# FitB minibinder: pairing with a strand edge beside a greasy helical face

The target is the toxin FitB from Acidithiobacillus, the toxin half of a toxin–antitoxin pair. The site is chemically mixed. A strand near the start of the chain offers backbone groups that want hydrogen-bonding partners, while the neighbouring helices and loops present greasy and aromatic side chains with acidic ones scattered among them. A binder has to cover the greasy surface without leaving polar groups stranded, and it has to place its charges where the target can answer them.

Every structure and every outcome on this page comes from a prediction model; nothing here was measured at the bench.

Target sequence, FitB: MRYLLDTCVLSELVKKHPDPRVVTWVDERESVGFLSVLTLGDLQKGVAKLIDGDRRAMLQDWIDVDLRARFVGRILPVNEHIASAWGSIRCC

Starting sequence, a 92-residue minibinder: QPPLSAEEMRELLAAALNELKKFVSANRGGADDVRFAYIDEDTGELRVAPASELIAMVASASDSNPRKARRLLLRLFELFYVLYYFRRRRRQ

This is the structural model for those sequences.
């Protein structure tokens, strides 16, 4: 069984006081937890909206370094068909 | 982001659900191999859902909460992309 991790699951992991049930659930499924590059885009969009510059910089580093290292080999690319469908939904 | 009218959102959701049905038909026999892990906005709990449950959630929200329905539909597209990606790799 494989799991696609939503943006909010990933953002929980970086909170000051993350829900330990979420942390444990993700840790127990390390090898079968996947994310798409679209989820990275959603995280990046959320970070770009932050007003607090120190928090924004810290989370940007987390995305660029920690998250990518943790999920190396488990970040799924998007093909042209999915990217096109995704763009149509978001544009509307 | 410009807002969509309720009617425009329903039309987009119907078209997108139709495209998802075509995608599922093309990828028969493994729709439950990948599950979506997310945080329930109402309870704060981690939930795990197959594609069929997400489809029902989109349909349930389409009239009452169009923004939520759009977000769930984007997650559905992402889930079907992942199912397509892993089915191709599993058969090789």
């Amino acid at each position: 069984m494989r799991y696609l991790l939503d943006t909010c699951v990933l953002s929980e992991l970086v909170k000051k006081h993350p829900d330990p049930r979420v942390v444990t659930w993700v840790d127990e499924r390390e090898s079968v937890g996947f994310l798409s590059v679209l989820t990275l885009g959603d995280l990046q969009k959320g970070v770009a909206k932050l007003i607090d510059g120190d928090r924004r910089a810290m989370l940007q580093d987390w995305i660029d370094v920690d998250l990518r290292a943790r999920f190396v080999g488990r970040i799924l690319p998007v093909n042209e068909h999915i990217a096109s469908a995704w763009g149509s939904i978001r544009c509307c | 982001q410009p807002p969509l009218s309720a009617e425009e959102m329903r039309e987009l959701l119907a078209a997108a659900l139709n495209e998802l049905k075509k995608f599922v038909s093309a990828n028969r026999g493994g729709a439950d191999d990948v599950r979506f892990a997310y945080i329930d906005e109402d309870t704060g709990e981690l939930r795990v859902a197959p594609a069929s449950e997400l489809i029902a959630m989109v349909a349930s929200a389409s009239d009452s909460n169009p923004r939520k329905a759009r977000r769930l539909l984007l997650r559905l597209f992402e889930l079907f992309y992942v199912l397509y990606y892993f089915r191709r790799r599993r058969r090789q």

The starting minibinder lays its first strand (residues 34–39) along the target's R2–D6 strand and covers the target's helices with its own third helix. Each candidate below carries two mutations and is compared with the parent sequence, meaning the best design up to that point.

## D33->W/R75->H

D33 sits in the loop before the first strand, where its backbone hydrogen-bonds with the target's R2. R75, on helix 3, forms salt bridges with the target's D6 and D42 and a hydrogen bond to T7. Predicted affinity does not clearly move, and the parent sequence stays. W33 keeps the backbone bond and also packs against R2, while H75 only grazes D6. Histidine is shorter than arginine and less reliably charged, which probably explains the lost salt bridges; the tryptophan contact may offset them.

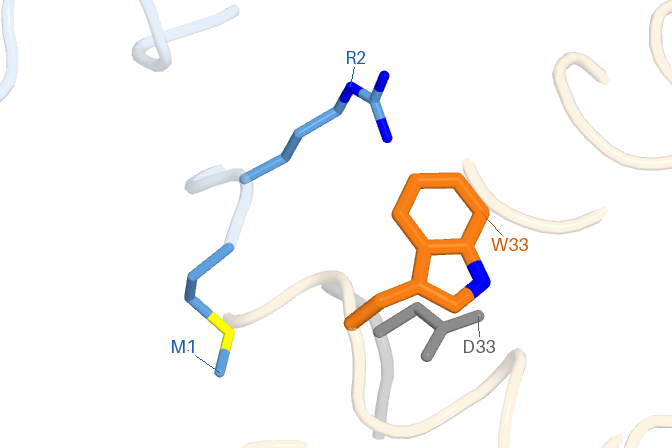
Close-up of D33->W near the target's M1 and R2, with the old side chain gray, the new one orange and the target's residues blue. Only one of the repeated predictions is pictured each time, with dashes for its possible hydrogen bonds; some don't hold up in repeat predictions, and the text doesn't count them.

## G44->H/L73->V

G44, on strand 2, lightly touches the target's D19. L73, on helix 3, packs against I89. This candidate comes out level with its parent in the prediction and is not carried forward. H44 finds no lasting partner, and V73 makes only slight contact with I89, as might be expected of a smaller side chain. Elsewhere, the binder's R70 gains a hydrogen bond to the backbone of I89, which may compensate.

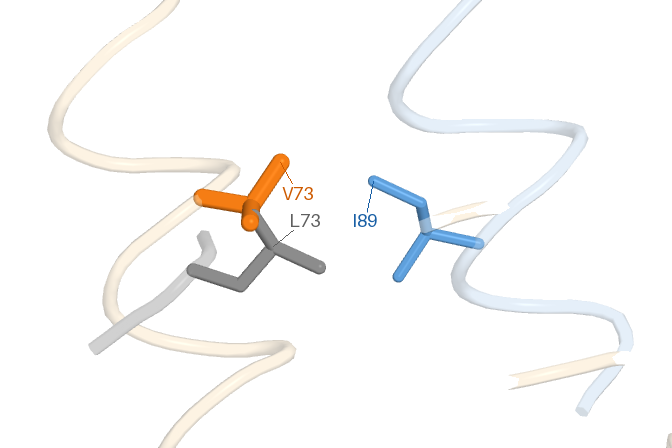
Close-up of L73->V beside the target's I89.

## A37->I/G44->R

A37 lies mid-strand, its backbone paired with the target's L4 and D6 and its small side chain against W25. G44 again starts with only a light touch on D19. The pair underperforms in silico, so the parent sequence is kept. I37 holds the backbone pairing and adds packing on Y3 and L5, but R44 comes close to the target's K15, and the binder's L46 loses V9 and V22. Repulsion between the two positive charges is a plausible cause, though the pair cannot show which mutation does the harm.

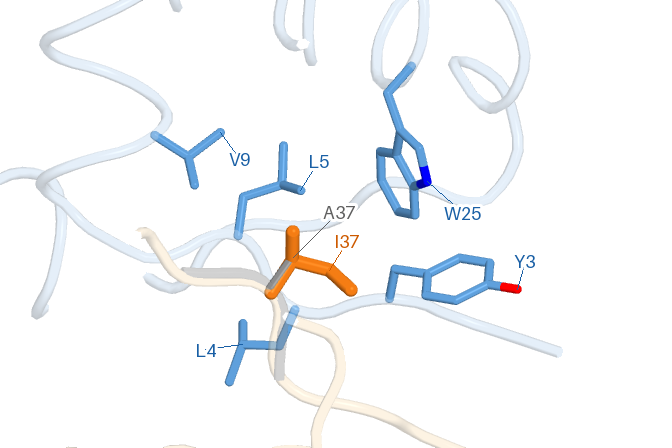
Close-up of A37->I among the target's Y3, L4, L5, V9 and W25.

## Q1->N/R35->E

Q1 has no lasting target contact. R35, on the first strand, packs on the target's M1 and Y3 while its backbone bonds with R2 and L4. No clear change in affinity is expected, and neither mutation is kept. N1 now packs on C91, and E35 retains every contact R35 had. The backbone pairing apparently does not depend on the charge of this side chain.

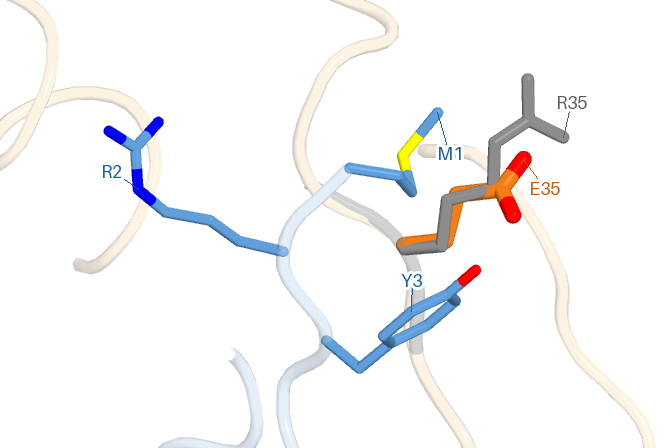
Close-up of R35->E with the target's M1, R2 and Y3.

## L12->R/L74->S

L12, on helix 1, packs on the target's I89 and C92; L74, on helix 3, covers W86, I89 and R90. Swapping both for polar residues leaves predicted affinity about where it was, and the parent sequence stands. R12 merely brushes S88, S74 keeps only W86, and the binder's E78 loses its hydrogen bond to T39. The contacts suggest a cost that the prediction does not show.

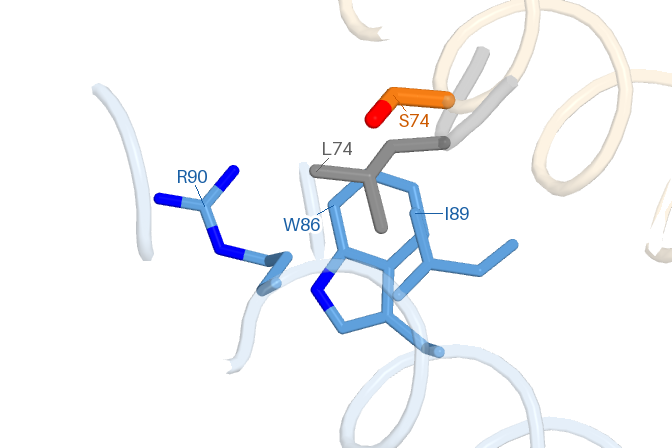
Close-up of L74->S facing the target's W86, I89 and R90.

## R35->L/F86->T

R35 makes the contacts described above, and F86, near the end of helix 3, packs on the target's R2 and F34. The candidate is predicted to bind about as well as its parent, which is retained. L35 reproduces the contacts of R35, backbone bonds included. T86 still reaches R2 but not F34, probably because threonine is much smaller than phenylalanine.

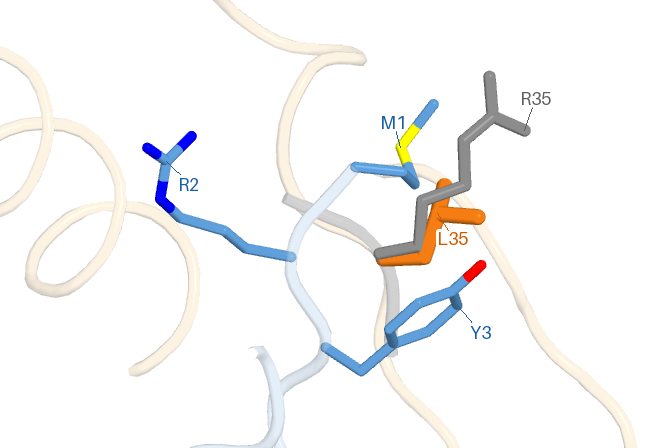
Close-up of R35->L with the target's M1, R2 and Y3.

## D32->K/L74->Y

D32, in the loop, has slight contact with the target's M1, and L74 packs on W86, I89 and R90. Again the prediction shows no meaningful difference, and the parent sequence is unchanged. K32 touches M1 as lightly as before. Y74 keeps W86 but gives up I89 and R90; contact between two aromatic rings may be enough to hold the balance.

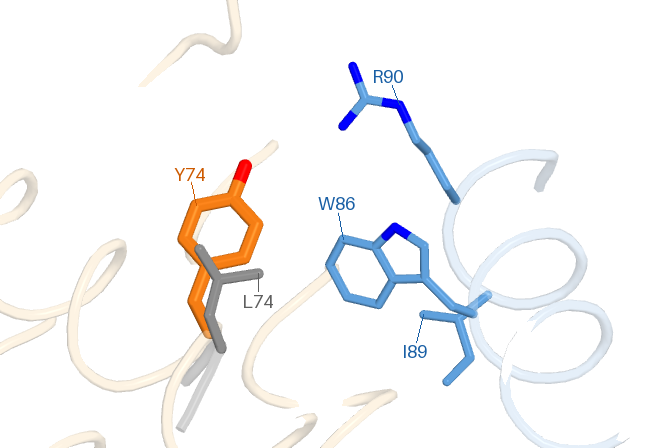
Close-up of L74->Y with the target's W86, I89 and R90.

## V34->R/E78->D

V34 opens the first strand and packs on the target's R2. E78, on helix 3, hydrogen-bonds to S36 and T39 and packs on W86. The predicted loss is large, and the parent sequence stays. The model settles on no reliable complex, so there are no new contacts to interpret. One plausible reason is that R34 would bring a positive charge towards the target's own R2, but the shorter D78 could also contribute.

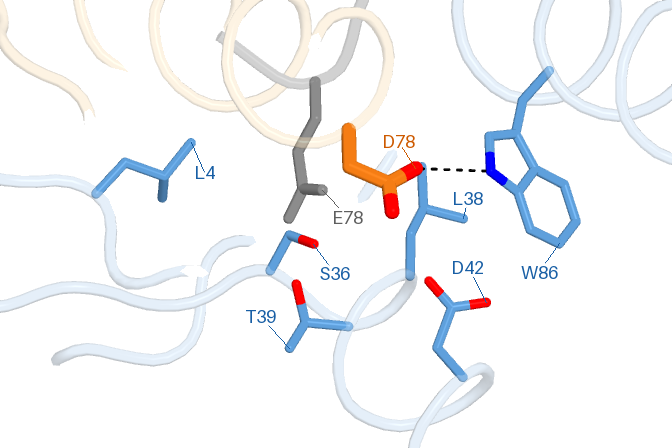
Close-up of E78->D near the target's L4, S36, L38, T39, D42 and W86.

## R75->E/E78->L

Here R75 gives up its salt bridges to the target's D6 and D42, and E78 its hydrogen bonds to S36 and T39. Even so, the candidate neither gains nor loses appreciably in the prediction, and it is set aside. The binder shifts on the target. E75 sits near D6, acid beside acid, while L78 packs on the target's L38, V78 and I82. The binder's R71 takes up a salt bridge with D42, which may repay part of the lost charge pairing.

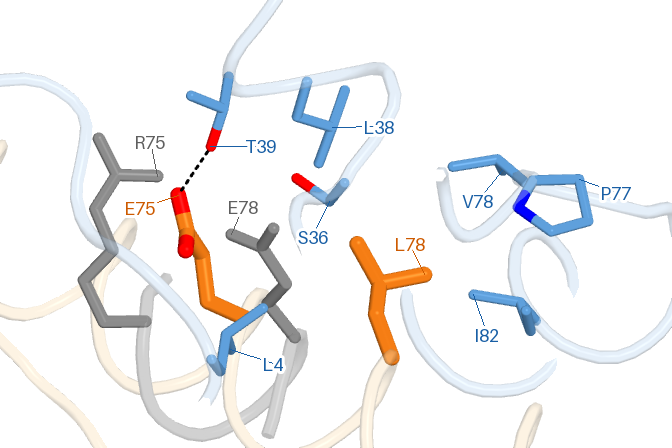
Close-up of R75->E/E78->L near the target's L4, S36, L38, T39, P77, V78 and I82.

## F36->Y/A37->V

F36 packs on the target's L4 and D6. Next to it, A37 pairs through its backbone with the same two residues and packs on W25. Predicted affinity is far higher, and both mutations enter the parent sequence. Y36 keeps the packing and adds a hydrogen bond to D6; V37 keeps the pairing and extends its packing to Y3 and L5. A polar group for an acid and a larger greasy side chain both plausibly help, but the two were not tested apart.

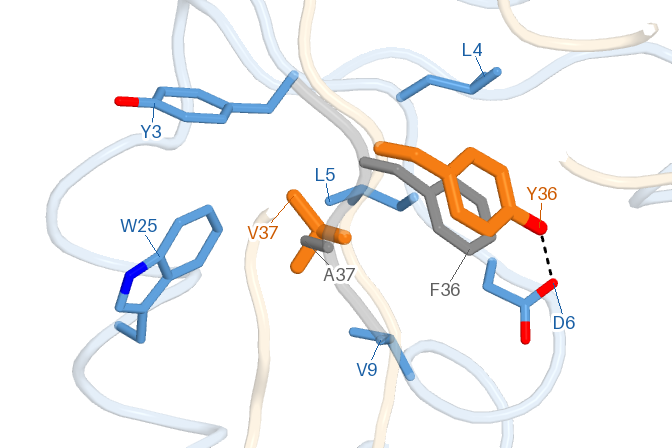
Close-up of F36->Y/A37->V with the target's Y3, L4, L5, D6, V9 and W25.

## R35->D/Y81->F

In the new parent sequence R35 packs on M1 and keeps its backbone bonds with R2 and L4. Y81, on helix 3, packs on the target's L76, P77, V78, N79 and I82 and hydrogen-bonds to the backbone of P77 and V78. The candidate comes out behind in the prediction and is dropped. D35 keeps the strand pairing and adds Y3, and the binder's D32 gains a salt bridge with R2. F81 holds only P77, V78 and I82. Phenylalanine has no hydroxyl, so both of those hydrogen bonds go, a likely part of the loss.

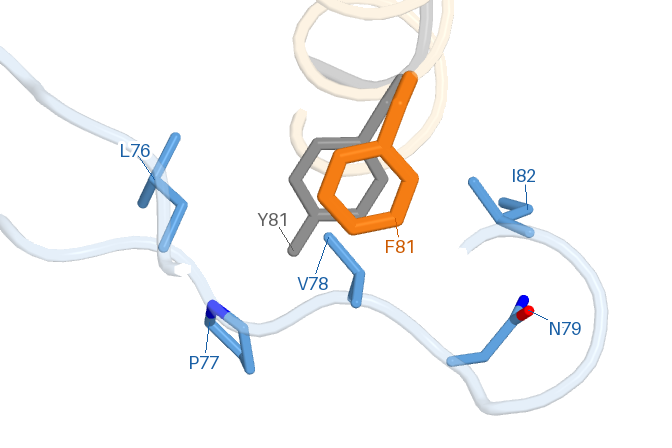
Close-up of Y81->F with the target's L76, P77, V78, N79 and I82.

## R70->M/L74->V

R70, on helix 3, hydrogen-bonds to the backbone of the target's I89 and R90, and L74 packs on W86 and I89. Together the mutations are expected to reduce affinity, and the parent sequence holds. M70 packs on I89 instead, and V74 keeps W86 alone. Methionine cannot replace arginine's hydrogen bonds, which may account for some of the drop.

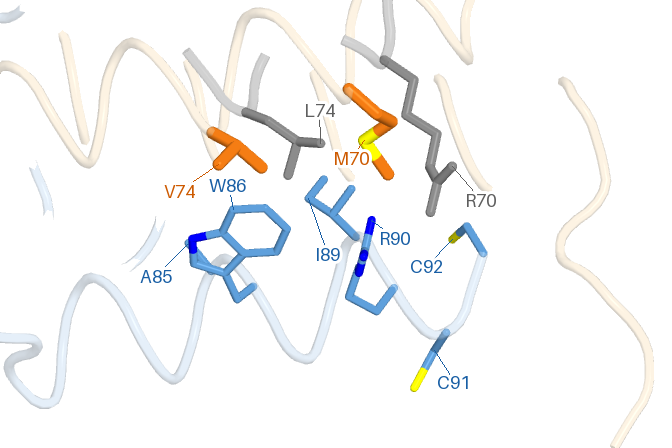
Close-up of R70->M/L74->V near the target's A85, W86, I89, R90, C91 and C92.

## L73->A/L74->M

L73 now has no lasting target contact, while L74 still packs on W86 and I89. This version trails its parent in silico and is not adopted. A73 gains no partner, and M74 loses I89 but keeps W86. The binder's L12 picks up I89, so the contact changes are small and do not clearly explain the result.

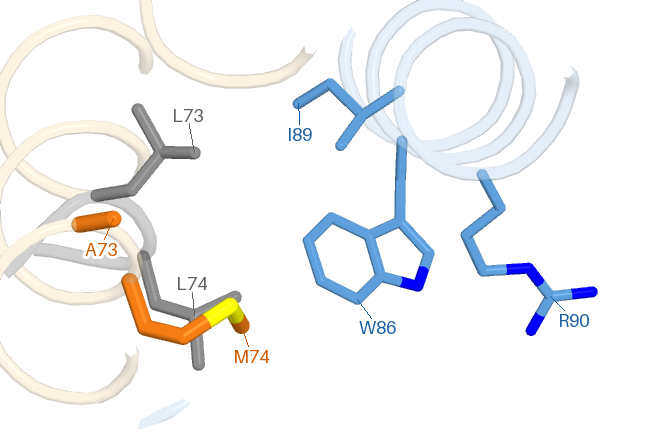
Close-up of L73->A/L74->M near the target's W86, I89 and R90.

## R35->E/V37->I

R35 packs on M1 and pairs with R2 and L4; V37 pairs with L4 and D6 and packs on Y3, L5 and W25. A steep drop in affinity is predicted, leaving the parent sequence as it was. No trustworthy complex emerges, so the contacts cannot be read. E35 was neutral beside N1 in the earlier parent, which casts some suspicion on the bulkier I37, though the combination itself may be at fault.

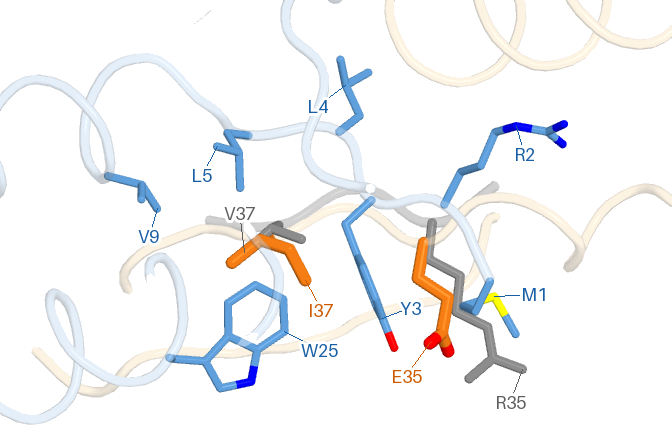
Close-up of R35->E/V37->I with the target's M1, R2, Y3, L4, L5, V9 and W25.

## F77->I/E78->K

F77 packs on the target's I89. E78 packs on L4 and W86 and hydrogen-bonds to S36. The candidate outperforms its parent in silico, and both mutations are carried forward. I77 keeps I89. K78 packs on S36, L38 and W86, hydrogen-bonds to T39 and forms a salt bridge with D42. A positive charge beside the target's acid is the likeliest benefit, although I77 may share in it.

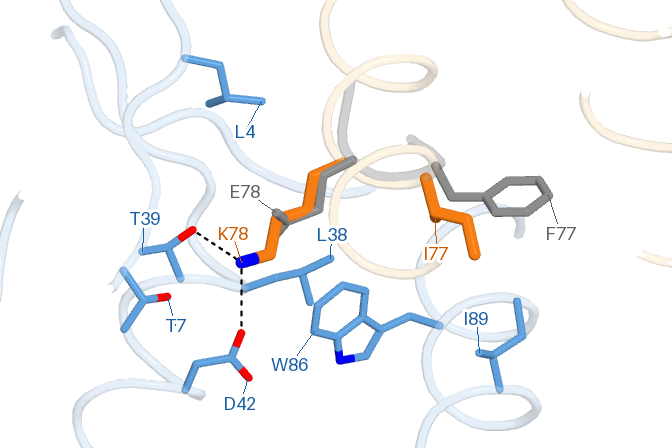
Close-up of F77->I/E78->K with the target's L4, T7, L38, T39, D42, W86 and I89.

## L46->I/L79->Q

L46, on strand 2, packs on the target's V22 and W25, and L79, on helix 3, lightly touches L4. The prediction puts this pair far behind, and the parent sequence remains. Yet I46 keeps both partners, Q79 touches L4 as before, and the binder's I39 even gains V22. The contacts do not explain so large a loss.

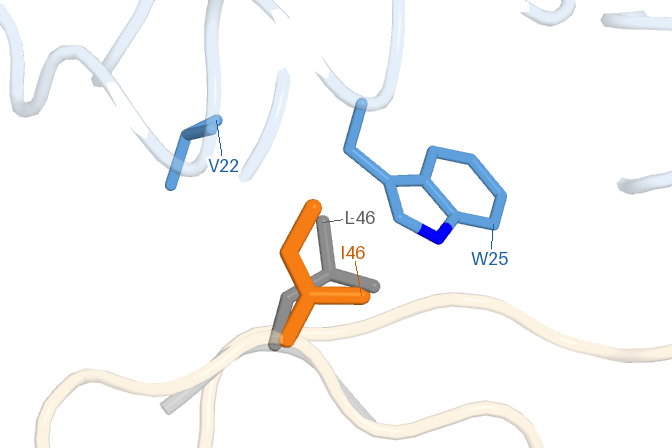
Close-up of L46->I with the target's V22 and W25.

## V37->Y/Y81->I

V37 has the strand pairing and greasy contacts already described; Y81 packs on P77, V78 and I82 and hydrogen-bonds to the backbone of P77. Predicted affinity is much lower, and neither mutation is kept. Y37 stays paired and reaches V9 but loses Y3, while the binder's L46 loses W25. I81 retains only I82. Isoleucine has neither the ring nor the hydroxyl of tyrosine, a probable contributor, but the bulk of Y37 may matter too.

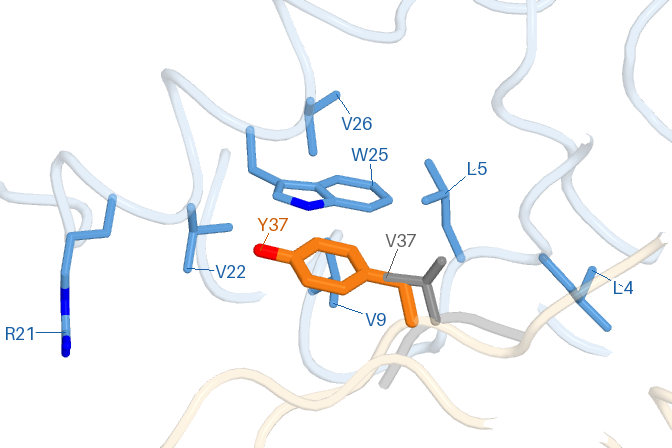
Close-up of V37->Y with the target's L4, L5, V9, R21, V22, W25 and V26.

## L13->I/V82->A

L13, on helix 1, has no lasting contact with the target. V82, on helix 3, packs on L4 and L76. The pair comes out ahead in the prediction and becomes the parent sequence. I13 still has no partner, and A82 touches L4 and L76 only lightly, but the neighbouring Y81 adds contact with the target's A83. The smaller alanine may give that tyrosine more room; the part played by I13 is unclear.

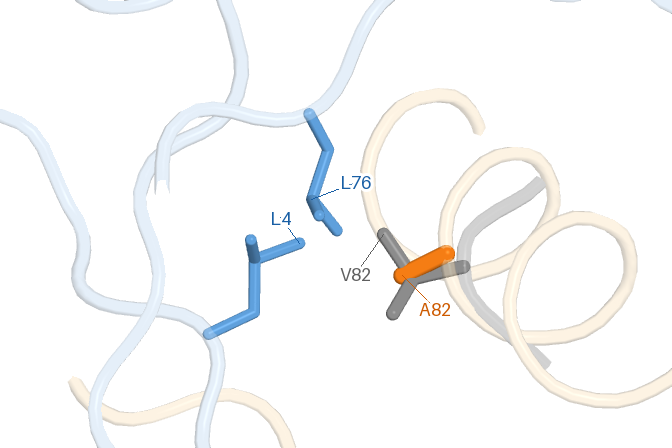
Close-up of V82->A with the target's L4 and L76.

## L12->R/F86->M

L12 packs on the target's I89, and F86 on R2, F34 and L76. A predicted loss follows, and the parent sequence is kept. R12 exchanges I89 for a hydrogen bond to the backbone of S88, while M86 holds all three of its partners. Elsewhere the binder's F80 loses W86 and Y81 loses L38, while L74 gains W86. With contacts both won and lost, the cause stays open.

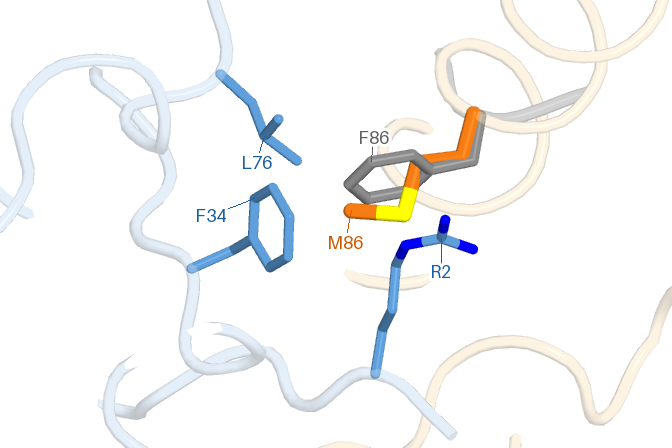
Close-up of F86->M with the target's R2, F34 and L76.

## The final sequence

The best design overall is the parent sequence that came out of L13->I/V82->A. It also carries F36->Y, A37->V, F77->I and E78->K, and its predicted affinity is far higher than that of the starting minibinder.

Final sequence: QPPLSAEEMRELIAAALNELKKFVSANRGGADDVRYVYIDEDTGELRVAPASELIAMVASASDSNPRKARRLLLRLIKLFYALYYFRRRRRQ

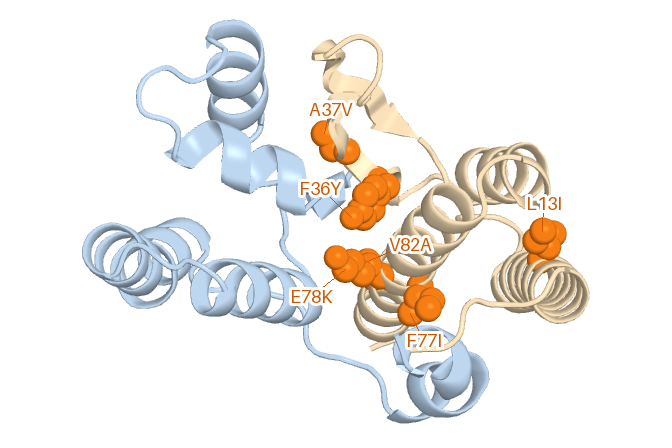
The whole final complex, with the target pale blue, the binder pale orange and the side chains that differ from the start shown as orange spheres.

## What this target wants from a binder

The predictions favor a binder strand paired with the target's R2–D6 strand and a helix laid over its greasy face. In the strand, position 37 seems to want a mid-sized greasy side chain. Valine belongs to the strongest step, while isoleucine and tyrosine appear only in losing pairs. Tyrosine at 36 suits the target's D6, though it was only tested together with V37. Position 35 is more forgiving, since its backbone does the pairing: glutamate and leucine were each neutral in one pair, but aspartate and a second glutamate pair fared worse. Arginine at 34, near the target's R2, is best avoided, with the caveat that it was tried only alongside D78.

On helix 3, position 81 favors tyrosine, which can both pack and hydrogen-bond around the target's P77 to A83; phenylalanine and isoleucine both sat in losing pairs. Position 78 favors lysine, within reach of the target's D42 and T39. Position 82 accepts a small alanine. R75 faces D6, yet histidine and glutamate there were neutral in their pairs, so its salt bridge may matter less than it appears to.

Near the target's W86 and I89, contacts are a poor guide. Serine and tyrosine at 74 were neutral, while valine and methionine came in losing pairs, so leucine is the cautious choice. Leucine at 46 and 79 also deserves caution, because changing both was costly for no visible reason. The broader lesson is to match charge to charge, keep the strand pairing intact and fill greasy space without overfilling it, remembering that paired mutations leave much of the credit and blame unassigned.